Researcher: The target is a SiaC family regulatory phosphoprotein domain-containing protein from Bacteroidota: MEVLKLKGTNVSPEVKFDHIAMTFDISGYSRPENVRDFYLPILKWLEQFVVELSTNRPSISKPIAFNFRLIYFNSSSAKFIFDMITHINAIHAIKFPVMVNWYYDEDDEELKEAGEELSEMADFSFSYYEVKKAK

The starting nanobody, numbered sequentially along its chain, is: DVQLVESGGGLVQAGGSLRLSCAASGFAISTNFVYWGRQAPGKGREWVSDIMLLLGLKYYASSVKGRFTISRDNAKNTLYLQMNNLKPEDTALYYCVKENLDIYNPENNVWGQGTQVTVSS

Here is the predicted structure of the unmutated complex.
């Protein structure tokens, strides 16, 4: 499998999932015109990553951390983000330590609450990080 | 050799049903993504349905949602498409595609030859 690298646009997130460096970041805005075309490759990549972990059983010393640095996502994106969390939870289910770091801008209670709602579907806890506004 | 062979197409009246099969050889569908597409005469290729490997999540084009069901049998190494309540606009060559997961270079995908579905009014 290859590193997943999607360049961000004003309507779609930047995605850098690097299973070699063990760094996993998704950031920016999510309101793509074809939400399925954007997210299905990401979900397929995550499933292949779970298969690789299950097959190879590498020795890892730190939790596998996924960083969600989304500024905004619409309701159609939310469905696919939920499916991403479900796939990340499969890592936990095959006994690898995994975590989600959920970033939200200060004053964005709706985004923080969205992370809290998504975490209820996982068998692991999210960590929440408030991003201060630049002045 | 990596190969995909579709079957189960034919002529059916509107409102009818067909079940398509995609037999894979040279690789396992339990560890490789295979999806259904179609191409109507004189039109571009259209994605129809996908199924995830581990969790079995199923995705459909809006034009077929509620009428078509994707499934697979890993022991037979075969992908299926159950098509119900067929409409004349479903007339197309139906094919399956093995993905290499290179979203920037889909030319490395492997394509079946397809099976013709013709829906008469």
């Amino acid at each position: 499998m290859e590193v997943l690298k999607l360049k961000g646009t004003n309507v779609s997130p930047e995605v850098k999932f690097d299973h070699i460096a063990m760094t996993f970041d998704i950031s920016g805005y999510s309101r793509p015109e074809n939400v399925r075309d954007f997210y299905l490759p990401i979900l397929k990549w995550l499933e292949q990553f779970v298969v690789e972990l299950s097959t190879n059983r590498p020795s890892i010393s730190k939790p596998i951390a996924f960083n969600f640095r989304l500024i905004y996502f619409n309701s159609s994106s939310a469905k696919f983000i939920f499916d991403m969390i479900t796939h990340i939870n499969a890592i936990h289910a095959i006994k690898f330590p995994v975590m989600v770091n959920w970033y939200y801008d200060e004053d964005d209670e709706e985004l923080k609450e969205a992370g809290e709602e998504l975490s209820e579907m996982a068998d692991f806890s999210f960590s929440y990080y408030e991003v201060k506004k630049a002045k | 050799d990596v190969q995909l062979v579709e079957s189960g197409g034919g002529l059916v009246q509107a409102g009818g049903s067909l079940r398509l099969s995609c037999a894979a050889s040279g690789f396992a569908i339990s560890t490789n993504f295979v999806y259904w597409g179609r191409q109507a005469p004189g039109k571009g290729r259209e994605w129809v349905s996908d199924i995830m490997l581990l969790l079995g999540l199923k995705y459909y084009a809006s034009s077929v949602k509620g009428r078509f069901t994707i499934s697979r049998d890993n022991a037979k190494n075969t992908l299926y498409l159950q098509m119900n309540n067929l409409k004349p606009e479903d007339t197309a060559l139906y094919y399956c595609v093995k993905e290499n997961l290179d979203i920037y270079n889909p030319e490395n995908n492997v394509w079946g030859q397809g099976t013709q579905v013709t829906v008469s009014s």

Modeller: All structures here are predicted, and every outcome comes from scoring their interfaces, not from measurement.

Researcher: How does p.Tyr59Ser, in the binder's CDR2, fare?

Modeller: It ranks far worse. Tyr59 lies against target Leu40, Leu43 and Phe80 and hydrogen-bonds to target Asp83. With serine, no reliable binding pose emerges, probably because so short a side chain cannot cover that hydrophobic patch or reach the acid.

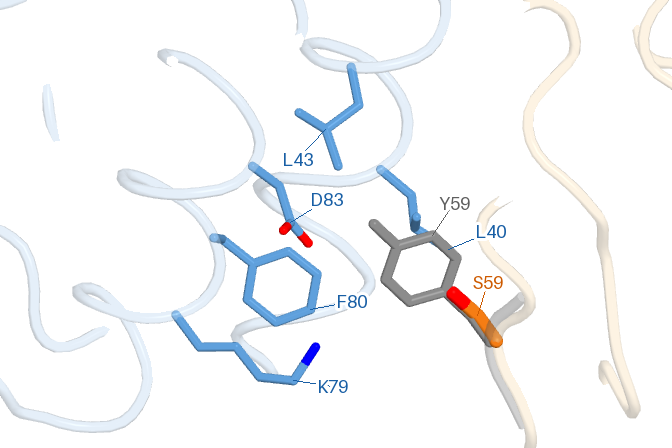
The p.Tyr59Ser design laid onto the parent's pose, with the old side chain gray, the new one orange, and target residues including Leu40, Leu43, Phe80 and Asp83 blue. These views use one predicted model apiece and draw its polar contacts as dashes; the text counts only contacts that most of the models share.

Researcher: What about p.Tyr35Asp + p.Asp50Glu, in CDR1 and CDR2?

Modeller: That design underperforms in silico. Binder position 35 has no consistent target contact either way, and Glu50 keeps the salt bridge to target Lys44. Binder Met52 even gains contact with target Leu43, so the contacts don't explain the decline.

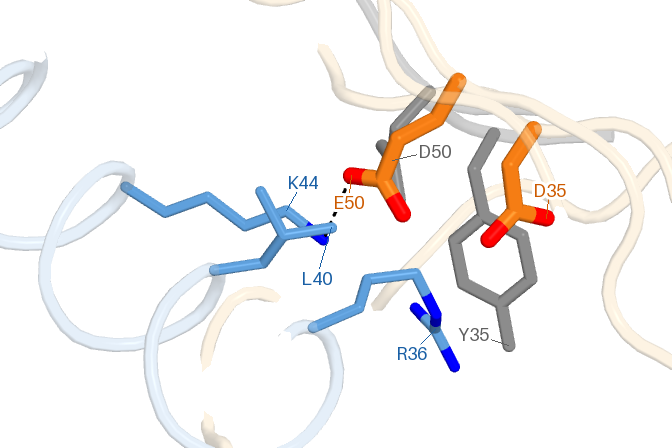
The edits p.Tyr35Asp + p.Asp50Glu, with target Arg36, Leu40 and Lys44.

Researcher: And p.Ile103Pro, in CDR3?

Modeller: It ranks about level with the parent sequence, which stays. Ile103 only grazes target Leu6 and Pro41, so little seems lost when proline makes no lasting contact.

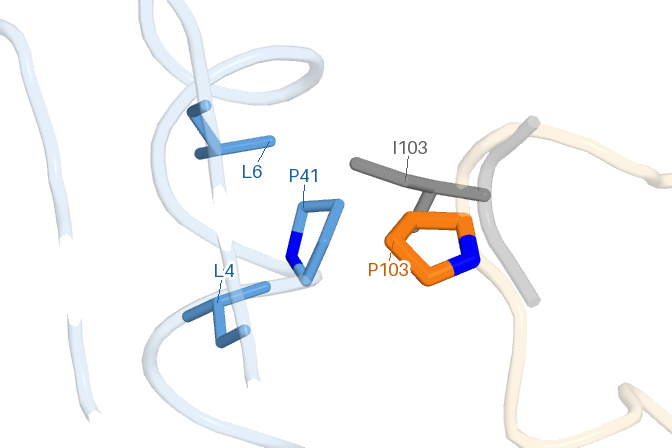
The edit p.Ile103Pro, with target Leu4, Leu6 and Pro41.

Researcher: What does p.Leu53His + p.Tyr59Leu do in CDR2?

Modeller: It is far inferior by the score. The binder can no longer be placed with confidence, whereas in the parent sequence Leu53's backbone hydrogen-bonds to target Glu47. Leucine at 59 is hydrophobic but lacks tyrosine's ring and hydroxyl. The serine design makes that loss a likely cause, though His53 may contribute.

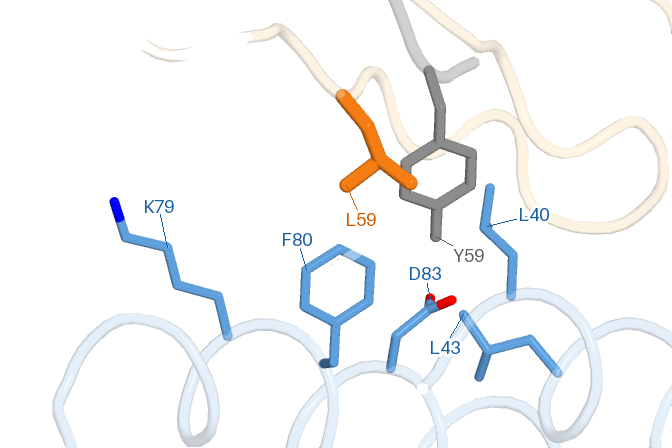
The edit p.Tyr59Leu, with target Leu40, Leu43, Phe80 and Asp83.

Researcher: How about p.Tyr35Asn + p.Ile103Met?

Modeller: The ranking is essentially unchanged, and neither edit is kept. Asn35 brushes target Lys44 and Met103 rests on target Leu4, while binder Tyr104 loses its hydrogen bond to the backbone of target Lys5. The gains and loss may cancel.

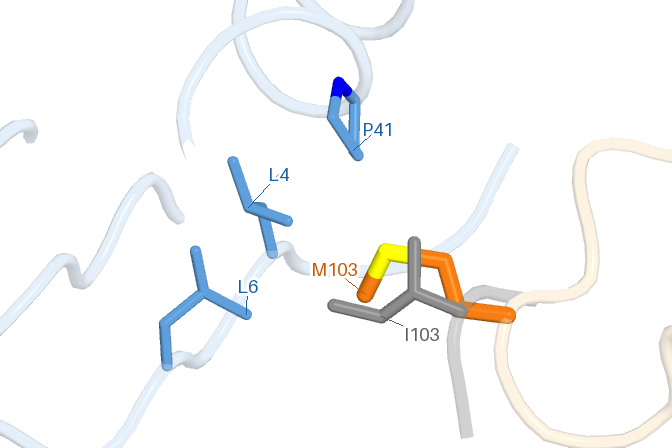
The edit p.Ile103Met, with target Leu4, Leu6 and Pro41.

Researcher: What happens with p.Leu55Gln, in CDR2?

Modeller: It ranks worse. Both residues hydrogen-bond through their backbone to target Glu47, but leucine also nestles against target Thr86 and His87. Glutamine trades that packing for a hydrogen bond to Thr86's backbone, apparently too little return for the lost nonpolar contact.

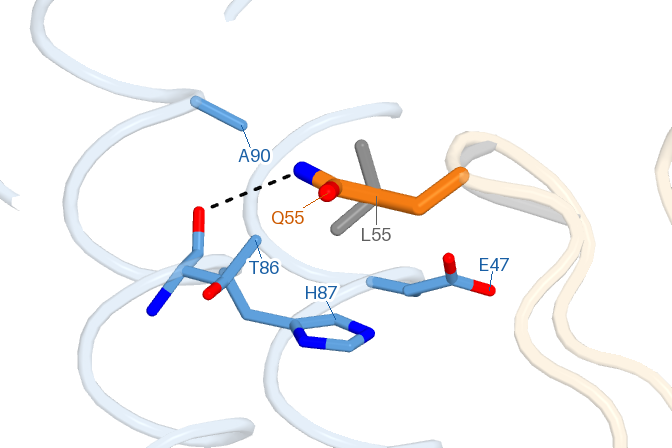
The edit p.Leu55Gln, with target Glu47, Thr86, His87 and Ala90.

Researcher: And p.Leu53Met, in the same loop?

Modeller: It outperforms the starting design by a wide margin in silico and becomes the parent sequence. The backbone hydrogen bond to target Glu47 persists, and methionine now also packs against that residue. Its flexible, unbranched chain probably follows the helix surface more closely than leucine can.

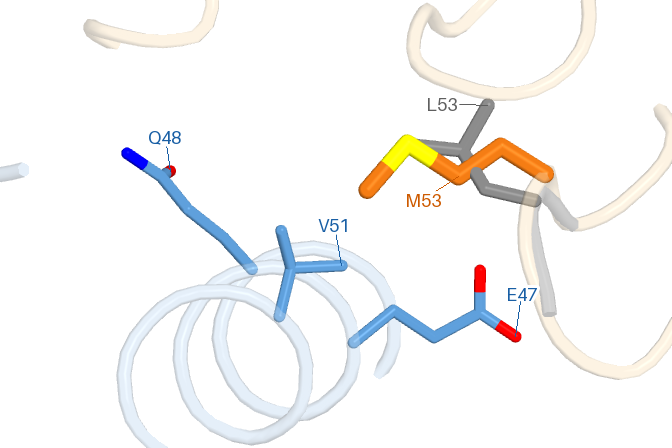
The edit p.Leu53Met, with target Glu47, Gln48 and Val51.

Researcher: With Met53 in place, how does p.Ile103Pro do?

Modeller: It roughly ties again and is set aside. Isoleucine's faint contacts with target Leu4 and Pro41 give way to proline lying against target Met1 and Glu2, and binder Tyr104 loses its bond to target Lys5. That looks like an even exchange.

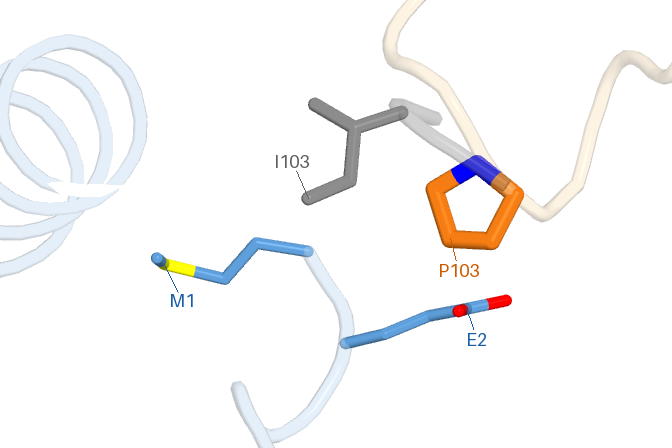
The edit p.Ile103Pro, with the old binder laid onto the new pose beside target Met1 and Glu2.

Researcher: What of p.Phe33Glu + p.Asp102Ala, in CDR1 and CDR3?

Modeller: That design ranks far worse and has no dependable pose. Phe33 covers target Lys44 and Glu47, so glutamate would replace an aromatic surface with a negative charge near another acid. Alanine should relieve any repulsion between Asp102 and target Glu2, making position 33 the likelier cause, though the pair cannot establish that.

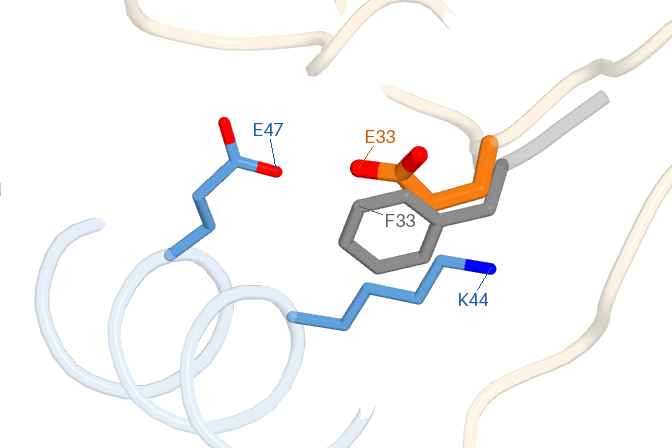
The edit p.Phe33Glu, with target Lys44 and Glu47.

Researcher: How does p.Met52Leu, in CDR2, compare?

Modeller: It is superior by the score and joins Met53 in the parent sequence. Both side chains touch target Leu43, Lys44 and Glu47, so the contacts offer no explanation. Leucine may fill the same space with less flexibility to lose.

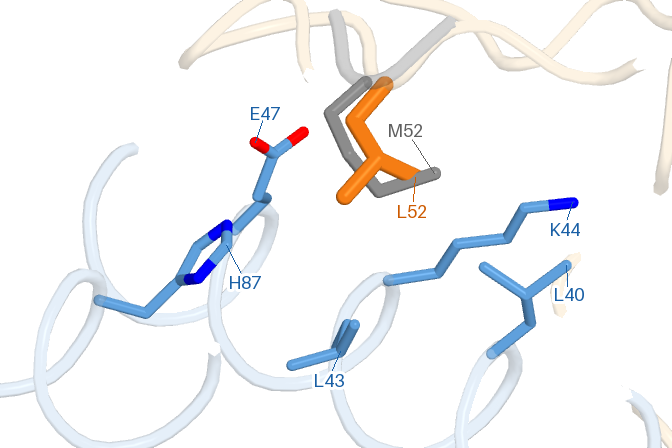
The edit p.Met52Leu, with target Leu40, Leu43, Lys44, Glu47 and His87.

Researcher: And p.Glu99Ala + p.Leu101Tyr, in CDR3?

Modeller: In silico, it underperforms heavily. Alanine gives up Glu99's salt bridge to target Lys44, while position 101 shifts its packing from target Gln48 to Lys44. Either the missing charge partner or the bulkier ring could be responsible.

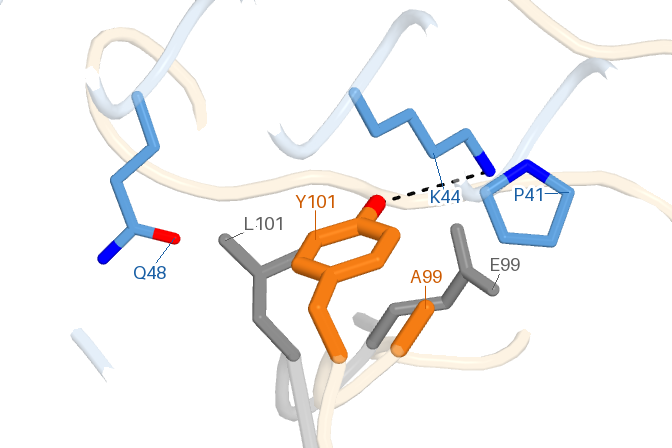
The edits p.Glu99Ala + p.Leu101Tyr, with target Pro41, Lys44 and Gln48.

Researcher: What comes of p.Asp102Asn?

Modeller: The ranking hardly moves, so Asp102 stays. The neutral amide turns a like-charge encounter with target Glu2 into a hydrogen bond. That sounds favorable, but contacts so near the end of the target chain may count for little.

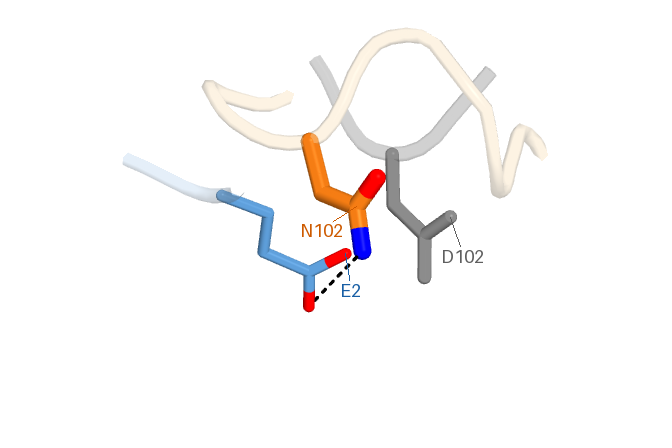
The edit p.Asp102Asn, with target Glu2.

Researcher: What about p.Asp50Gln + p.Tyr104Phe, in CDR2 and CDR3?

Modeller: This design ranks better, and both edits enter the parent sequence. Gln50 replaces the salt bridge to target Lys44 with a hydrogen bond. Phe104, lacking the hydroxyl, loses the bond to target Lys5 and settles against target Leu4, Leu6 and Pro41, a nonpolar patch suited to its ring. Binder Phe33, Leu52 and Leu57 also gain contacts with target Gln48, Leu40 and His87, respectively. Broader packing plausibly explains the gain, but neither edit can be credited alone.

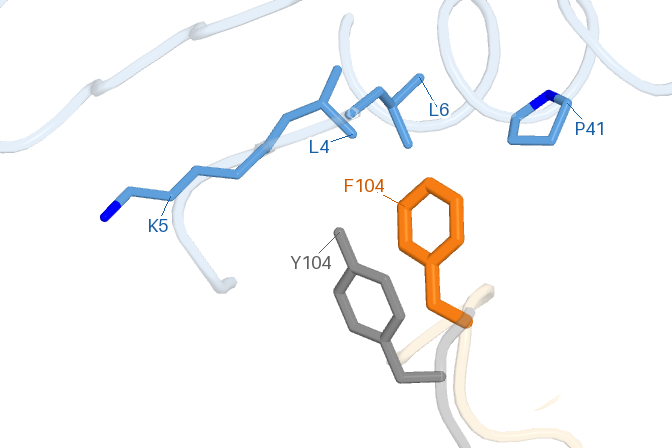
The edit p.Tyr104Phe, with target Leu4, Lys5, Leu6 and Pro41.

Researcher: How does p.Phe33Arg + p.Leu54Ala, in CDR1 and CDR2, fare?

Modeller: By the score it is far inferior, and the binder adopts a different pose. In the parent sequence, Phe33 sits on target Lys44 and Gln48, and Leu54 on target Glu47 and Val50. Now Arg33 meets target Tyr72 and Phe73 and forms salt bridges with target Asp108 and Glu110, while Ala54 scarcely reaches the target. Removing two hydrophobic side chains probably undermines the original site.

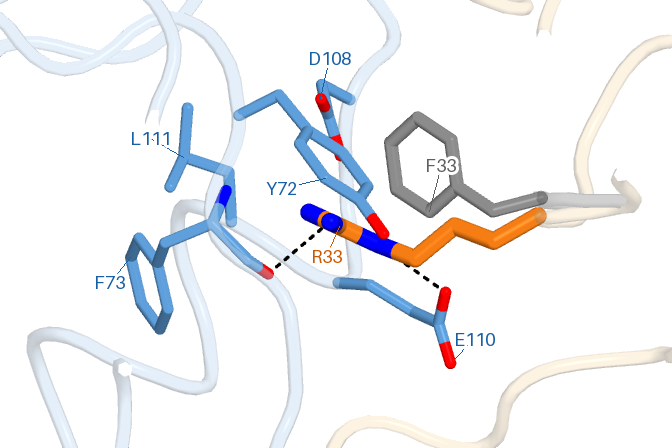
The edit p.Phe33Arg, with the old binder laid onto the new pose beside target Tyr72, Phe73, Asp108 and Glu110.

Researcher: And p.Phe33Asp by itself?

Modeller: It ranks far worse. The ring's packing against target Lys44 and Gln48 disappears, and the new carboxylate sits near target Glu47, where repulsion is likely. The disruption spreads: binder Met53 no longer rests on target Gln48, and binder Leu55 and Leu101 lose their backbone hydrogen bonds to target Glu47 and Gln48, respectively.

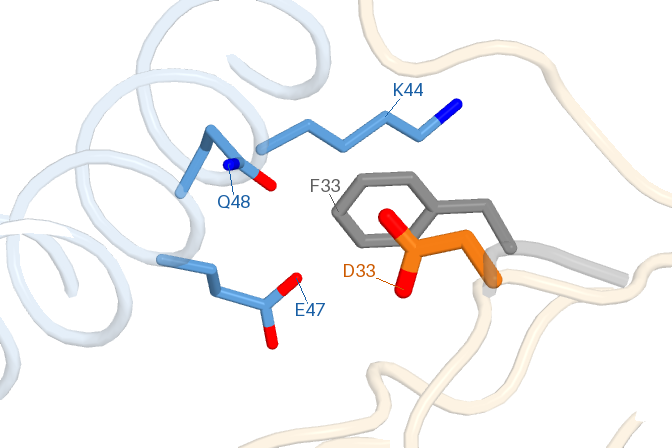
The edit p.Phe33Asp, with target Lys44, Glu47 and Gln48.

Researcher: Which design is best overall?

Modeller: The one carrying p.Asp50Gln + p.Met52Leu + p.Leu53Met + p.Tyr104Phe. It ranks far better than the start, and its interface is predicted with confidence: DVQLVESGGGLVQAGGSLRLSCAASGFAISTNFVYWGRQAPGKGREWVSQILMLLGLKYYASSVKGRFTISRDNAKNTLYLQMNNLKPEDTALYYCVKENLDIFNPENNVWGQGTQVTVSS

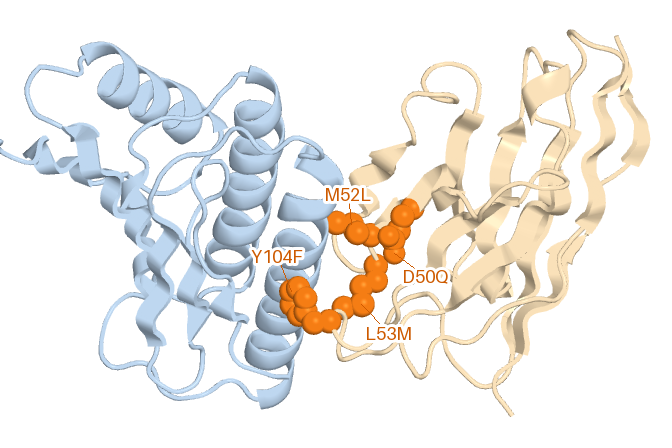
The final complex, with the target pale blue, the binder pale orange, and side chains that differ from the start as orange spheres.

Researcher: So what does this target want from a binder?

Modeller: The predictions favor hydrophobic coverage of its helices, with a few well-placed polar partners. Binder Tyr59 supplies a ring for target Leu40, Leu43 and Phe80 and a hydroxyl for target Asp83, while binder Phe33 covers target Lys44 and Gln48. In CDR2, the favored run is Leu52, Met53, Leu54 and Leu55, with the backbones of the last three holding target Glu47. Target Lys44 pairs with binder Glu99 and Gln50, and binder Phe104 covers the patch around target Leu6, although those three positions change only in paired edits.

The predictions disfavor a smaller, nonaromatic residue at binder position 59, charge at 33, polar glutamine at 55, and losing the acid at 99 while enlarging 101. Asparagine at 102 and proline at 103 make little difference, so new contacts with the target's first two residues are not expected to strengthen binding much.